# Shaping a nanobody against a bacterial bAvd-like protein

The target is a bacterial bAvd-like domain-containing protein.

Target sequence: MNIKSSPKLSQIAIKIMSAYTYWSDLTRFIPKMRRYSLGIKIDTSFSDLIELISIAQFSTGERRVDALGRAITKNDVLKFLLYSLQELGGMEMKKFLDLSEKLEEIGQMLYGWKNQAQKQTAQMIK

Starting nanobody, numbered sequentially rather than by an antibody scheme: QVQLVESGGGSVQAGGSLRLSCAASGVTFNIFSMGWFRQAPGKQREFVAAIKGRNGKTYYADSVKGRFTITRDNAKNTMYLQMDSLKPEDTAVYYCNAQAFGDPGRLRSYWGQGTQVTVSS

Here is the predicted structure of the unmutated complex.
Amino acid sequence: MNIKSSPKLSQIAIKIMSAYTYWSDLTRFIPKMRRYSLGIKIDTSFSDLIELISIAQFSTGERRVDALGRAITKNDVLKFLLYSLQELGGMEMKKFLDLSEKLEEIGQMLYGWKNQAQKQTAQMIK
Amino acid sequence: QVQLVESGGGSVQAGGSLRLSCAASGVTFNIFSMGWFRQAPGKQREFVAAIKGRNGKTYYADSVKGRFTITRDNAKNTMYLQMDSLKPEDTAVYYCNAQAFGDPGRLRSYWGQGTQVTVSS
Repeated sequence: MNIKSSPKLSQIAIKIMSAYTYWSDLTRFIPKMRRYSLGIKIDTSFSDLIELISIAQFSTGERRVDALGRAITKNDVLKFLLYSLQELGGMEMKKFLDLSEKLEEIGQMLYGWKNQAQKQTAQMIK
Repeated sequence: QVQLVESGGGSVQAGGSLRLSCAASGVTFNIFSMGWFRQAPGKQREFVAAIKGRNGKTYYADSVKGRFTITRDNAKNTMYLQMDSLKPEDTAVYYCNAQAFGDPGRLRSYWGQGTQVTVSS
């Protein structure tokens, strides 16, 4: 598969992998009671986000817009799951704040890409 | 929507003290934490301190423990950072941060514009 995608895909994918790598390095420090429940859900949410970006890359029109919308939702849910983990004592405050900011930036990029995809889709329908 | 305004920055000699303030306005009842980050030229922004809105629990970077104290005045929606025993390596732009639930329950990060702290030897 040749991914001669826009620069936006490469930038978003890099940011997502940076956040996921940061998370992955923390998992061994999560208490076992949280690691195999909330921790797994957070990890799955990161991989789902990567999957949605891949779908957006290979799609156009309404399908791309839909995949980006789902990615934005997943990103927001991910921030909330990390907040919940921190509240339950499973994550250090510094680490939560670092991850939350990484996901905030990703969310802004996803929103911008969705808006651009919506404009392109409207132009195609004309 | 949360707006943050920092104040209290300035220049001091090593060993001196400064007190930073961060006033929060807008929809502030949903703020669950406030904190300070700093960024020196050419370096990445780093965590300094945070305080939870609900229980007042405080958190500090290792580099500032014992020297900096974060407090909150709930009536004024204002957070303070007392910085004592300042060192030249504390020189940076200090940013106020708030983590709050937005509508409809999305978690949002809000930042002030920053205030300069300069510590000369």

All structures and binding outcomes here are predictions, with no measurements behind them.

## The CDR loops on the target's helices

The first mutant, Y59K/R108G, amounts to a large predicted setback. In the parent, the best design so far, CDR2's Tyr59 rests on target Met93, and CDR3's Arg108 forms a salt bridge with target Glu104. The swaps remove both the ring and the arginine's charge. The mutant has no reliable pose, so we cannot tell which loss matters more.

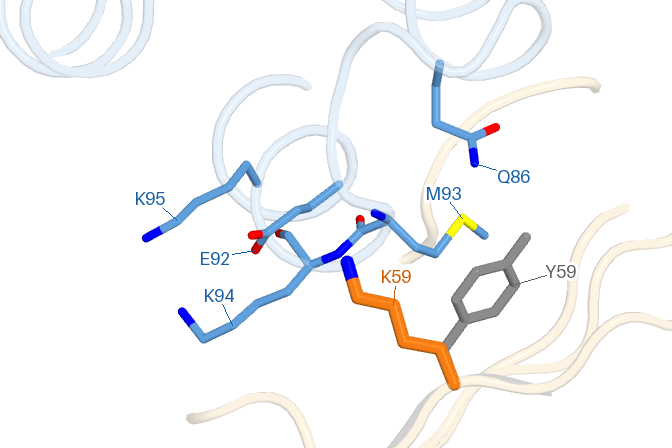
Y59K, with the mutant laid onto the parent's pose: the old side chain is gray, the new one orange, and target residues, including Glu92, Met93 and Lys94, blue. These views use one predicted model apiece and draw its polar contacts as dashes; the text counts only contacts that most of the models share.

F32R/F101L/R106L: a worse binder, as modelled. In CDR1, Arg32 hydrogen-bonds to target Tyr83 but lacks the phenylalanine's contact with target Phe96. In CDR3, Leu101 keeps target Phe80 and lets go of Tyr83, while Leu106 gives up a salt bridge to target Asp76 and only grazes Phe80. Hydrogen bonds to target Gln86 and Lys79 also disappear, so the disturbance spreads beyond the swaps.

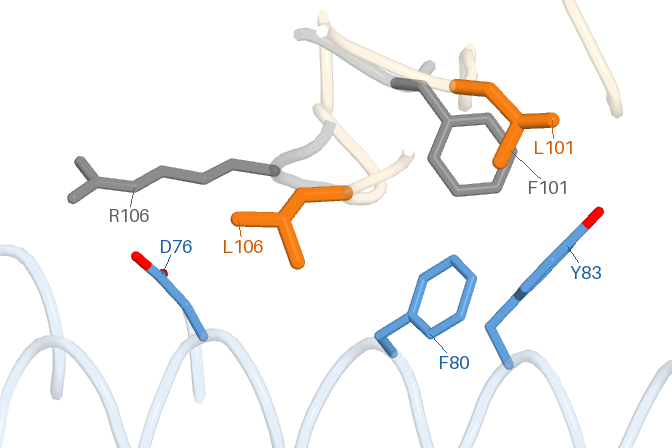
R106L and F101L beside target Asp76, Phe80 and Tyr83.

F32W/L107I weakens the predicted affinity. Binder Trp32 keeps the target's Tyr83 and Phe96 and adds Met93. In CDR3, Ile107 retains the backbone hydrogen bond to target Lys79, but its side chain shifts from the target's Lys79 and Phe96 to Phe80 and Tyr83. Binder Ser109 loses its hydrogen bond to target Glu101, though these changes offer no clear single cause.

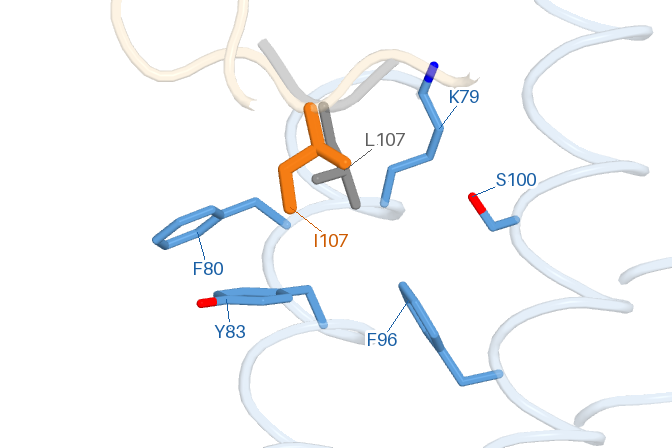
L107I among target Lys79, Phe80, Tyr83 and Phe96.

When Q99N is applied, binding should weaken. The parent's Gln99, in CDR3, lies against target Leu97 and hydrogen-bonds to target Ser100. Asparagine has the same amide on a stalk one carbon shorter and hardly reaches either. Binder Ser109 and Trp111 also lose their hydrogen bonds to target Glu101, and a new backbone bond from Ser109 to target Glu104 apparently does not compensate.

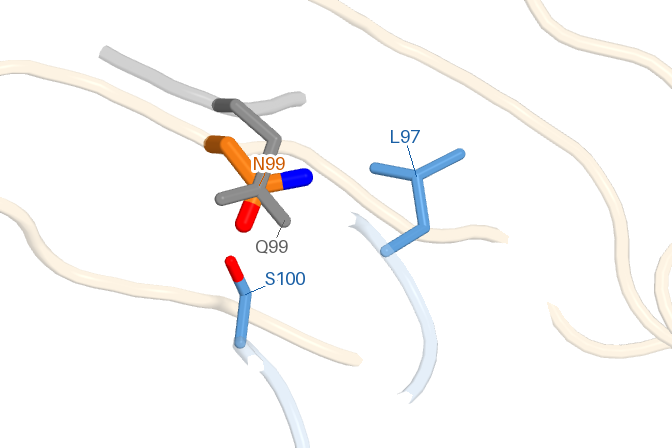
Q99N with target Leu97 and Ser100.

Versus the parent, N97K/S109A is predicted to be much the weaker binder. These swaps sit at opposite ends of CDR3, where Asn97 brushes target Leu97 and Ser109 meets the target's Glu101 and Glu104. No dependable pose emerges. A charge beside a leucine could be costly, as could losing the serine hydroxyl, but the effects cannot be separated.

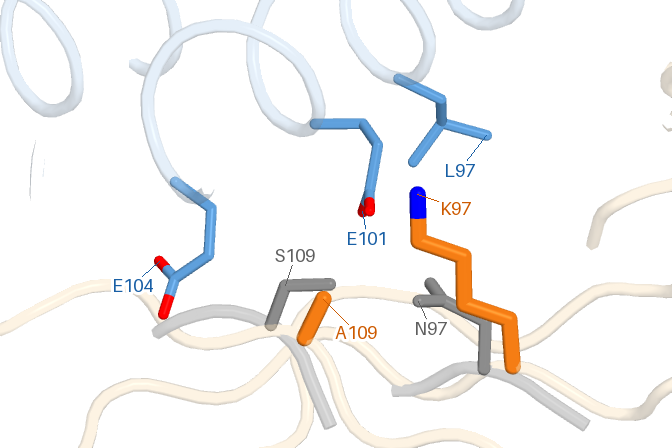
S109A and N97K near target Leu97, Glu101 and Glu104.

## Salt bridges and the rim

For K52Y/R106I, the computed verdict is a large setback. The parent's Lys52, in CDR2, pairs with target Glu87, hydrogen-bonds to target Gln86 and leans on target Met93. Its Arg106 pairs with target Asp76. The mutant neutralizes both positions and cannot be placed with confidence, plausibly because those acidic residues lose their partners together.

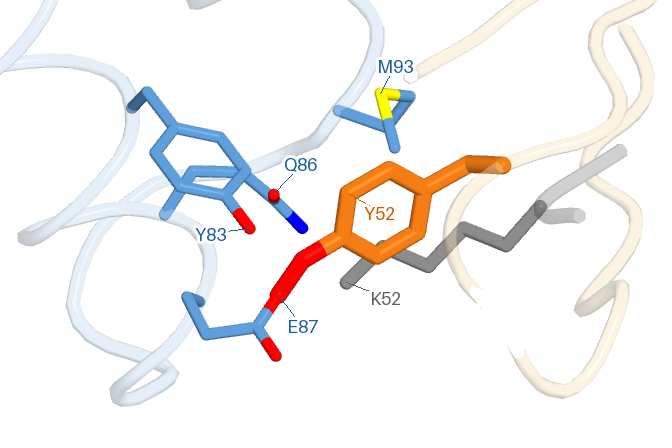
K52Y with target Tyr83, Gln86, Glu87 and Met93.

F29S/G53V/G105L: essentially no change in predicted binding. Binder positions 29 in CDR1 and 53 in CDR2 make no lasting contact before or after, and CDR3's Leu105 skims target Phe80 as the glycine did. These peripheral positions seem tolerant, but the swaps are not kept.

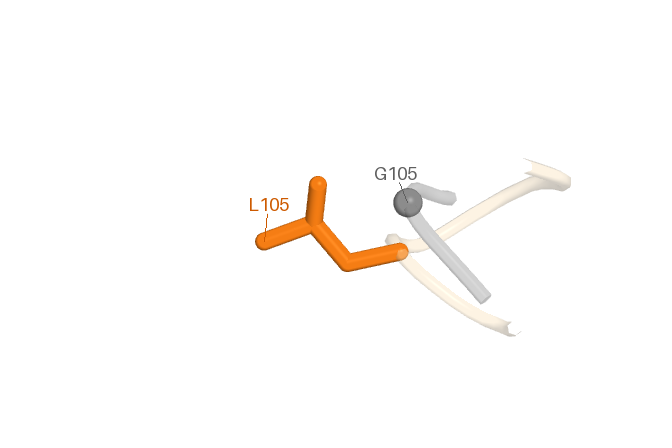
G105L, with no target residue near enough to be drawn.

R106N/L107Y/R108N sharply weakens the expected affinity. In the parent, this stretch of CDR3 sets a leucine against target Lys79 and Phe96, flanked by arginines paired with target Asp76 and Glu104. Asparagine is too short and too neutral to reproduce those pairings, and tyrosine needs more room than leucine. Without a trustworthy pose, either explanation remains an inference.

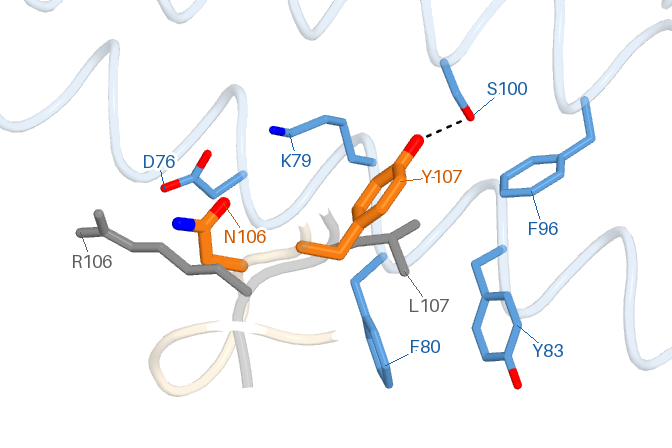
L107Y and R106N with target residues including Asp76, Lys79 and Phe96.

## CDR3 and the aromatic patch

With F101Y/S109Y applied, binding is expected to weaken greatly. Binder Phe101 normally nestles against target Phe80 and Tyr83, where an added hydroxyl may find no partner. At binder position 109, a bulky ring replaces the small serine beside target Glu101 and Glu104. Either could upset the fit, and no convincing complex is available to decide between them.

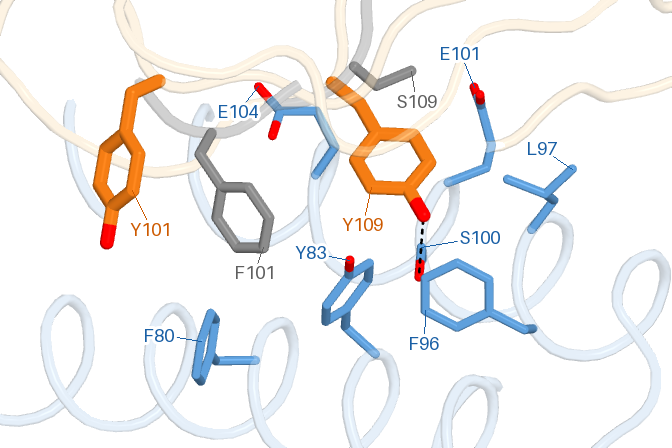
S109Y and F101Y with target residues including Phe80, Tyr83, Glu101 and Glu104.

Against the parent, Q99Y is modelled as the weaker binder. Binder Tyr99 touches the target's Phe96 and Ser100 but gives up the Ser100 hydrogen bond and the Leu97 contact. Binder Phe32 and Leu107 come off target Phe96, and binder Phe101 comes off target Tyr83. Where asparagine seems too short, tyrosine seems large enough to crowd its neighbours.

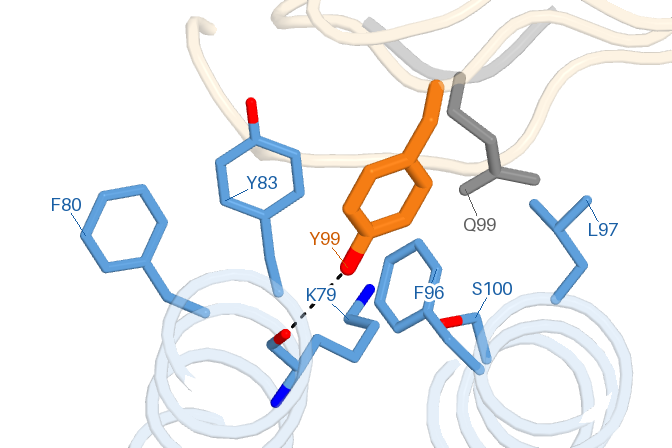
Q99Y amid target Tyr83, Phe96, Leu97 and Ser100.

R108K comes out as a predicted setback. The charge is unchanged, yet binder Lys108 scarcely meets target Glu104, and the salt bridge is gone. Neighbouring Ser109 exchanges its packing on that glutamate for a backbone hydrogen bond. Arginine's longer reach and broad guanidinium group probably supply something that charge alone does not.

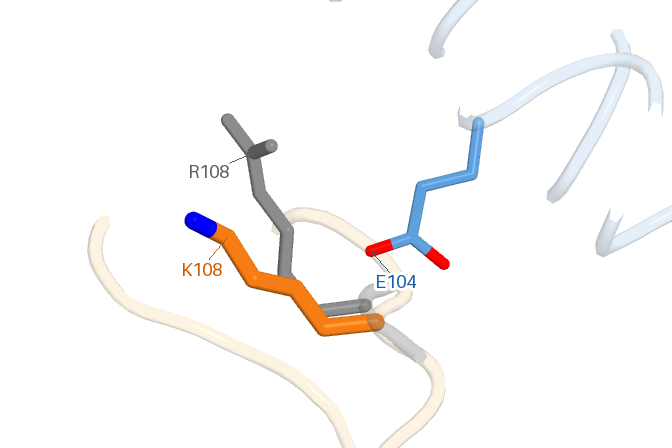
R108K and target Glu104.

F32R/R54F/F101P: a far worse binder in the prediction, with no settled pose. Binder Arg54, in CDR2, has no steady contact to lose, but the other swaps strip away the rings facing target Phe80, Tyr83 and Phe96. Proline may also bend CDR3 out of shape. The starting design is still the parent.

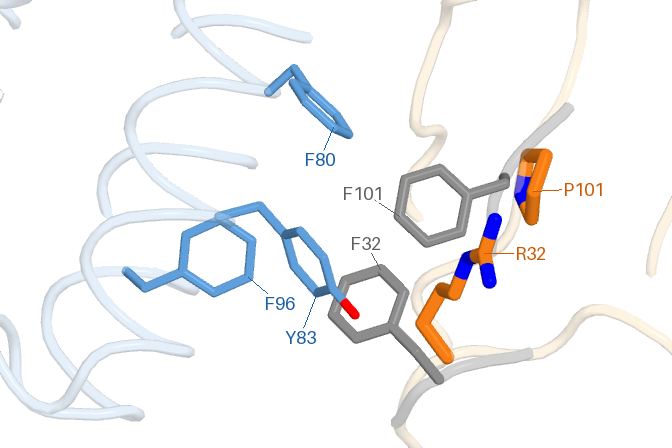
F32R and F101P with target Phe80, Tyr83 and Phe96.

S33I/Q99H/R106I improves the predicted affinity and becomes the new parent. In CDR1, Ser33 only brushes the target's Met93 and Leu97, whereas Ile33 fits against its Tyr83, Met93 and Phe96. Binder His99 preserves the glutamine's contacts, including the hydrogen bond to target Ser100, and adds target Phe96. Binder Ile106 trades a salt bridge for packing on the target's Asp76, Val77 and Phe80.

Meanwhile, binder Phe32 and Leu107 withdraw from target Phe96. Better coverage of the nonpolar surface is a reasonable reading, though no single swap can take the credit. R106I is evidently tolerated in this company, which casts suspicion on K52Y in the earlier pair without proving the case.

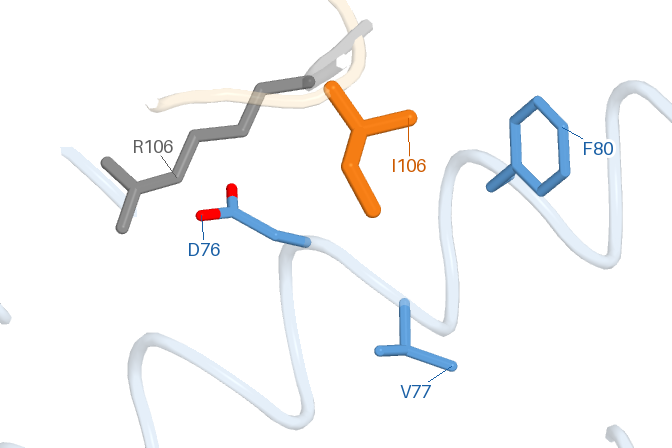
R106I beside target Asp76, Val77 and Phe80.

When L107I is applied to this parent, binding should stay about the same. Binder Ile107 keeps the backbone hydrogen bond to target Lys79 and the contact with target Phe80, while its other packing moves from Lys79 to target Tyr83. It looks like an even trade between similar side chains, and the leucine stays.

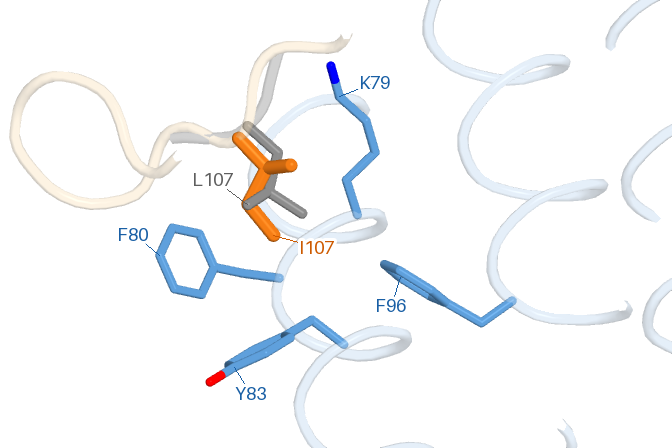
L107I with target Lys79, Phe80, Tyr83 and Phe96.

## The edges of the nonpolar surface

Versus the parent, G105E is predicted to be about as good a binder. Binder Gly105 has only a glancing contact with target Asp76, and the glutamate makes no persistent contact at all. Its charge presumably sits in solvent, and the swap is not carried forward.

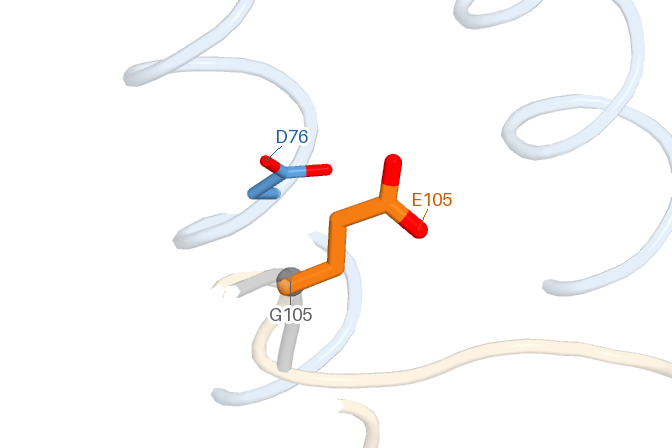
G105E and target Asp76.

The computed verdict on F32R alone is an improvement, and it joins the parent. Binder Arg32 lies against target Tyr83, as the phenylalanine did. Binder Leu107 shifts from target Lys79 to Tyr83, while the binder's His99 loses target Leu97 and its Ser109 loses the hydrogen bond to target Glu101. These contacts do not readily explain the gain, although arginine can stack well on an aromatic ring.

Context may matter here. Both earlier mutants carrying F32R also replace binder Phe101, and they come from a parent whose Phe32 still covers target Phe96, a job now done by binder Ile33 and His99.

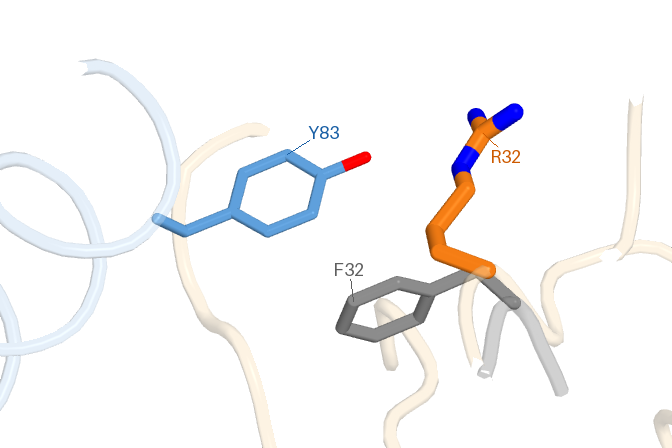
F32R beside target Tyr83.

Y59Q/G105F: a better binder as modelled, and both swaps are kept. Where binder Tyr59 simply rests on target Met93, Gln59 hydrogen-bonds to the target's Glu92 and to the backbone of its Met93 and Lys94, while lying along Glu92 and Lys94. An amide, able to donate and accept hydrogen bonds, suits this junction of loop and helix. Binder Phe105 adds a ring against target Phe80, which leucine only skims and glutamate misses.

Elsewhere, binder Ile33 moves from target Tyr83 to Leu97, binder His99 regains that leucine, and binder Ala50 meets target Met93. Both swaps make new contacts, so their shares in the gain are unknown.

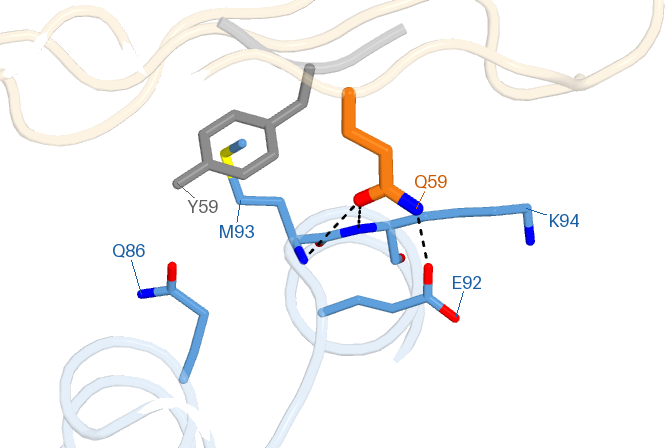
Y59Q with target Gln86, Glu92, Met93 and Lys94.

## The whole interface

The best design carries F32R/S33I/Y59Q/Q99H/G105F/R106I. It is predicted to bind far better than the start, with a confidently modelled interface.

Final sequence: QVQLVESGGGSVQAGGSLRLSCAASGVTFNIRIMGWFRQAPGKQREFVAAIKGRNGKTQYADSVKGRFTITRDNAKNTMYLQMDSLKPEDTAVYYCNAHAFGDPFILRSYWGQGTQVTVSS

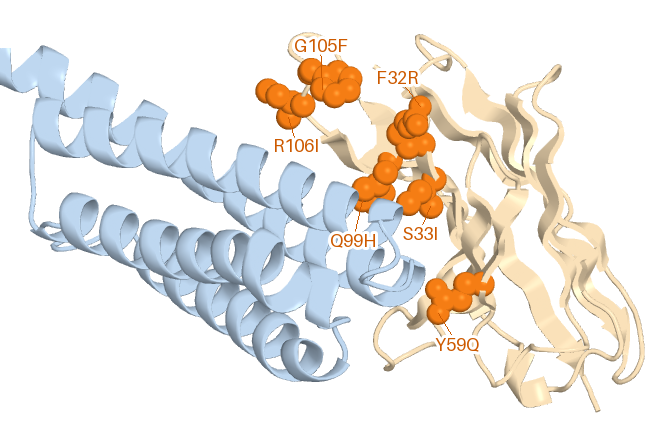
The whole final complex, with the target pale blue, the binder pale orange and side chains that differ from the start as orange spheres.

The predictions favor nonpolar cover for the target's Phe80, Tyr83, Met93, Phe96 and Leu97. The binder supplies it with aliphatic Ile33 and Leu107, aromatic Phe101 and Phe105, and the framework's Phe37 and Phe47. Binder position 99 does best with a medium-sized polar side chain that hydrogen-bonds to target Ser100, such as glutamine or histidine. With Ile33, His99 and Phe101 in place, binder position 32 favors arginine, which hydrogen-bonds to target Tyr83 in the final model.

Around that core, the favored designs provide polar partners: binder Lys52 for target Gln86 and Glu87, binder Gln59 for target Glu92 and the adjoining backbone, and binder Ser109 and Trp111 for target Glu101. Binder position 108 favors arginine, although its partner shifts from target Glu104 to Asp76 in the final model, close to the like charge of target Lys79.

The predictions argue against asparagine or tyrosine at binder position 99 and lysine at 108. They also counsel caution in replacing binder Lys52, Phe101 or Ser109, since every mutant that does so fares worse, though always alongside other swaps.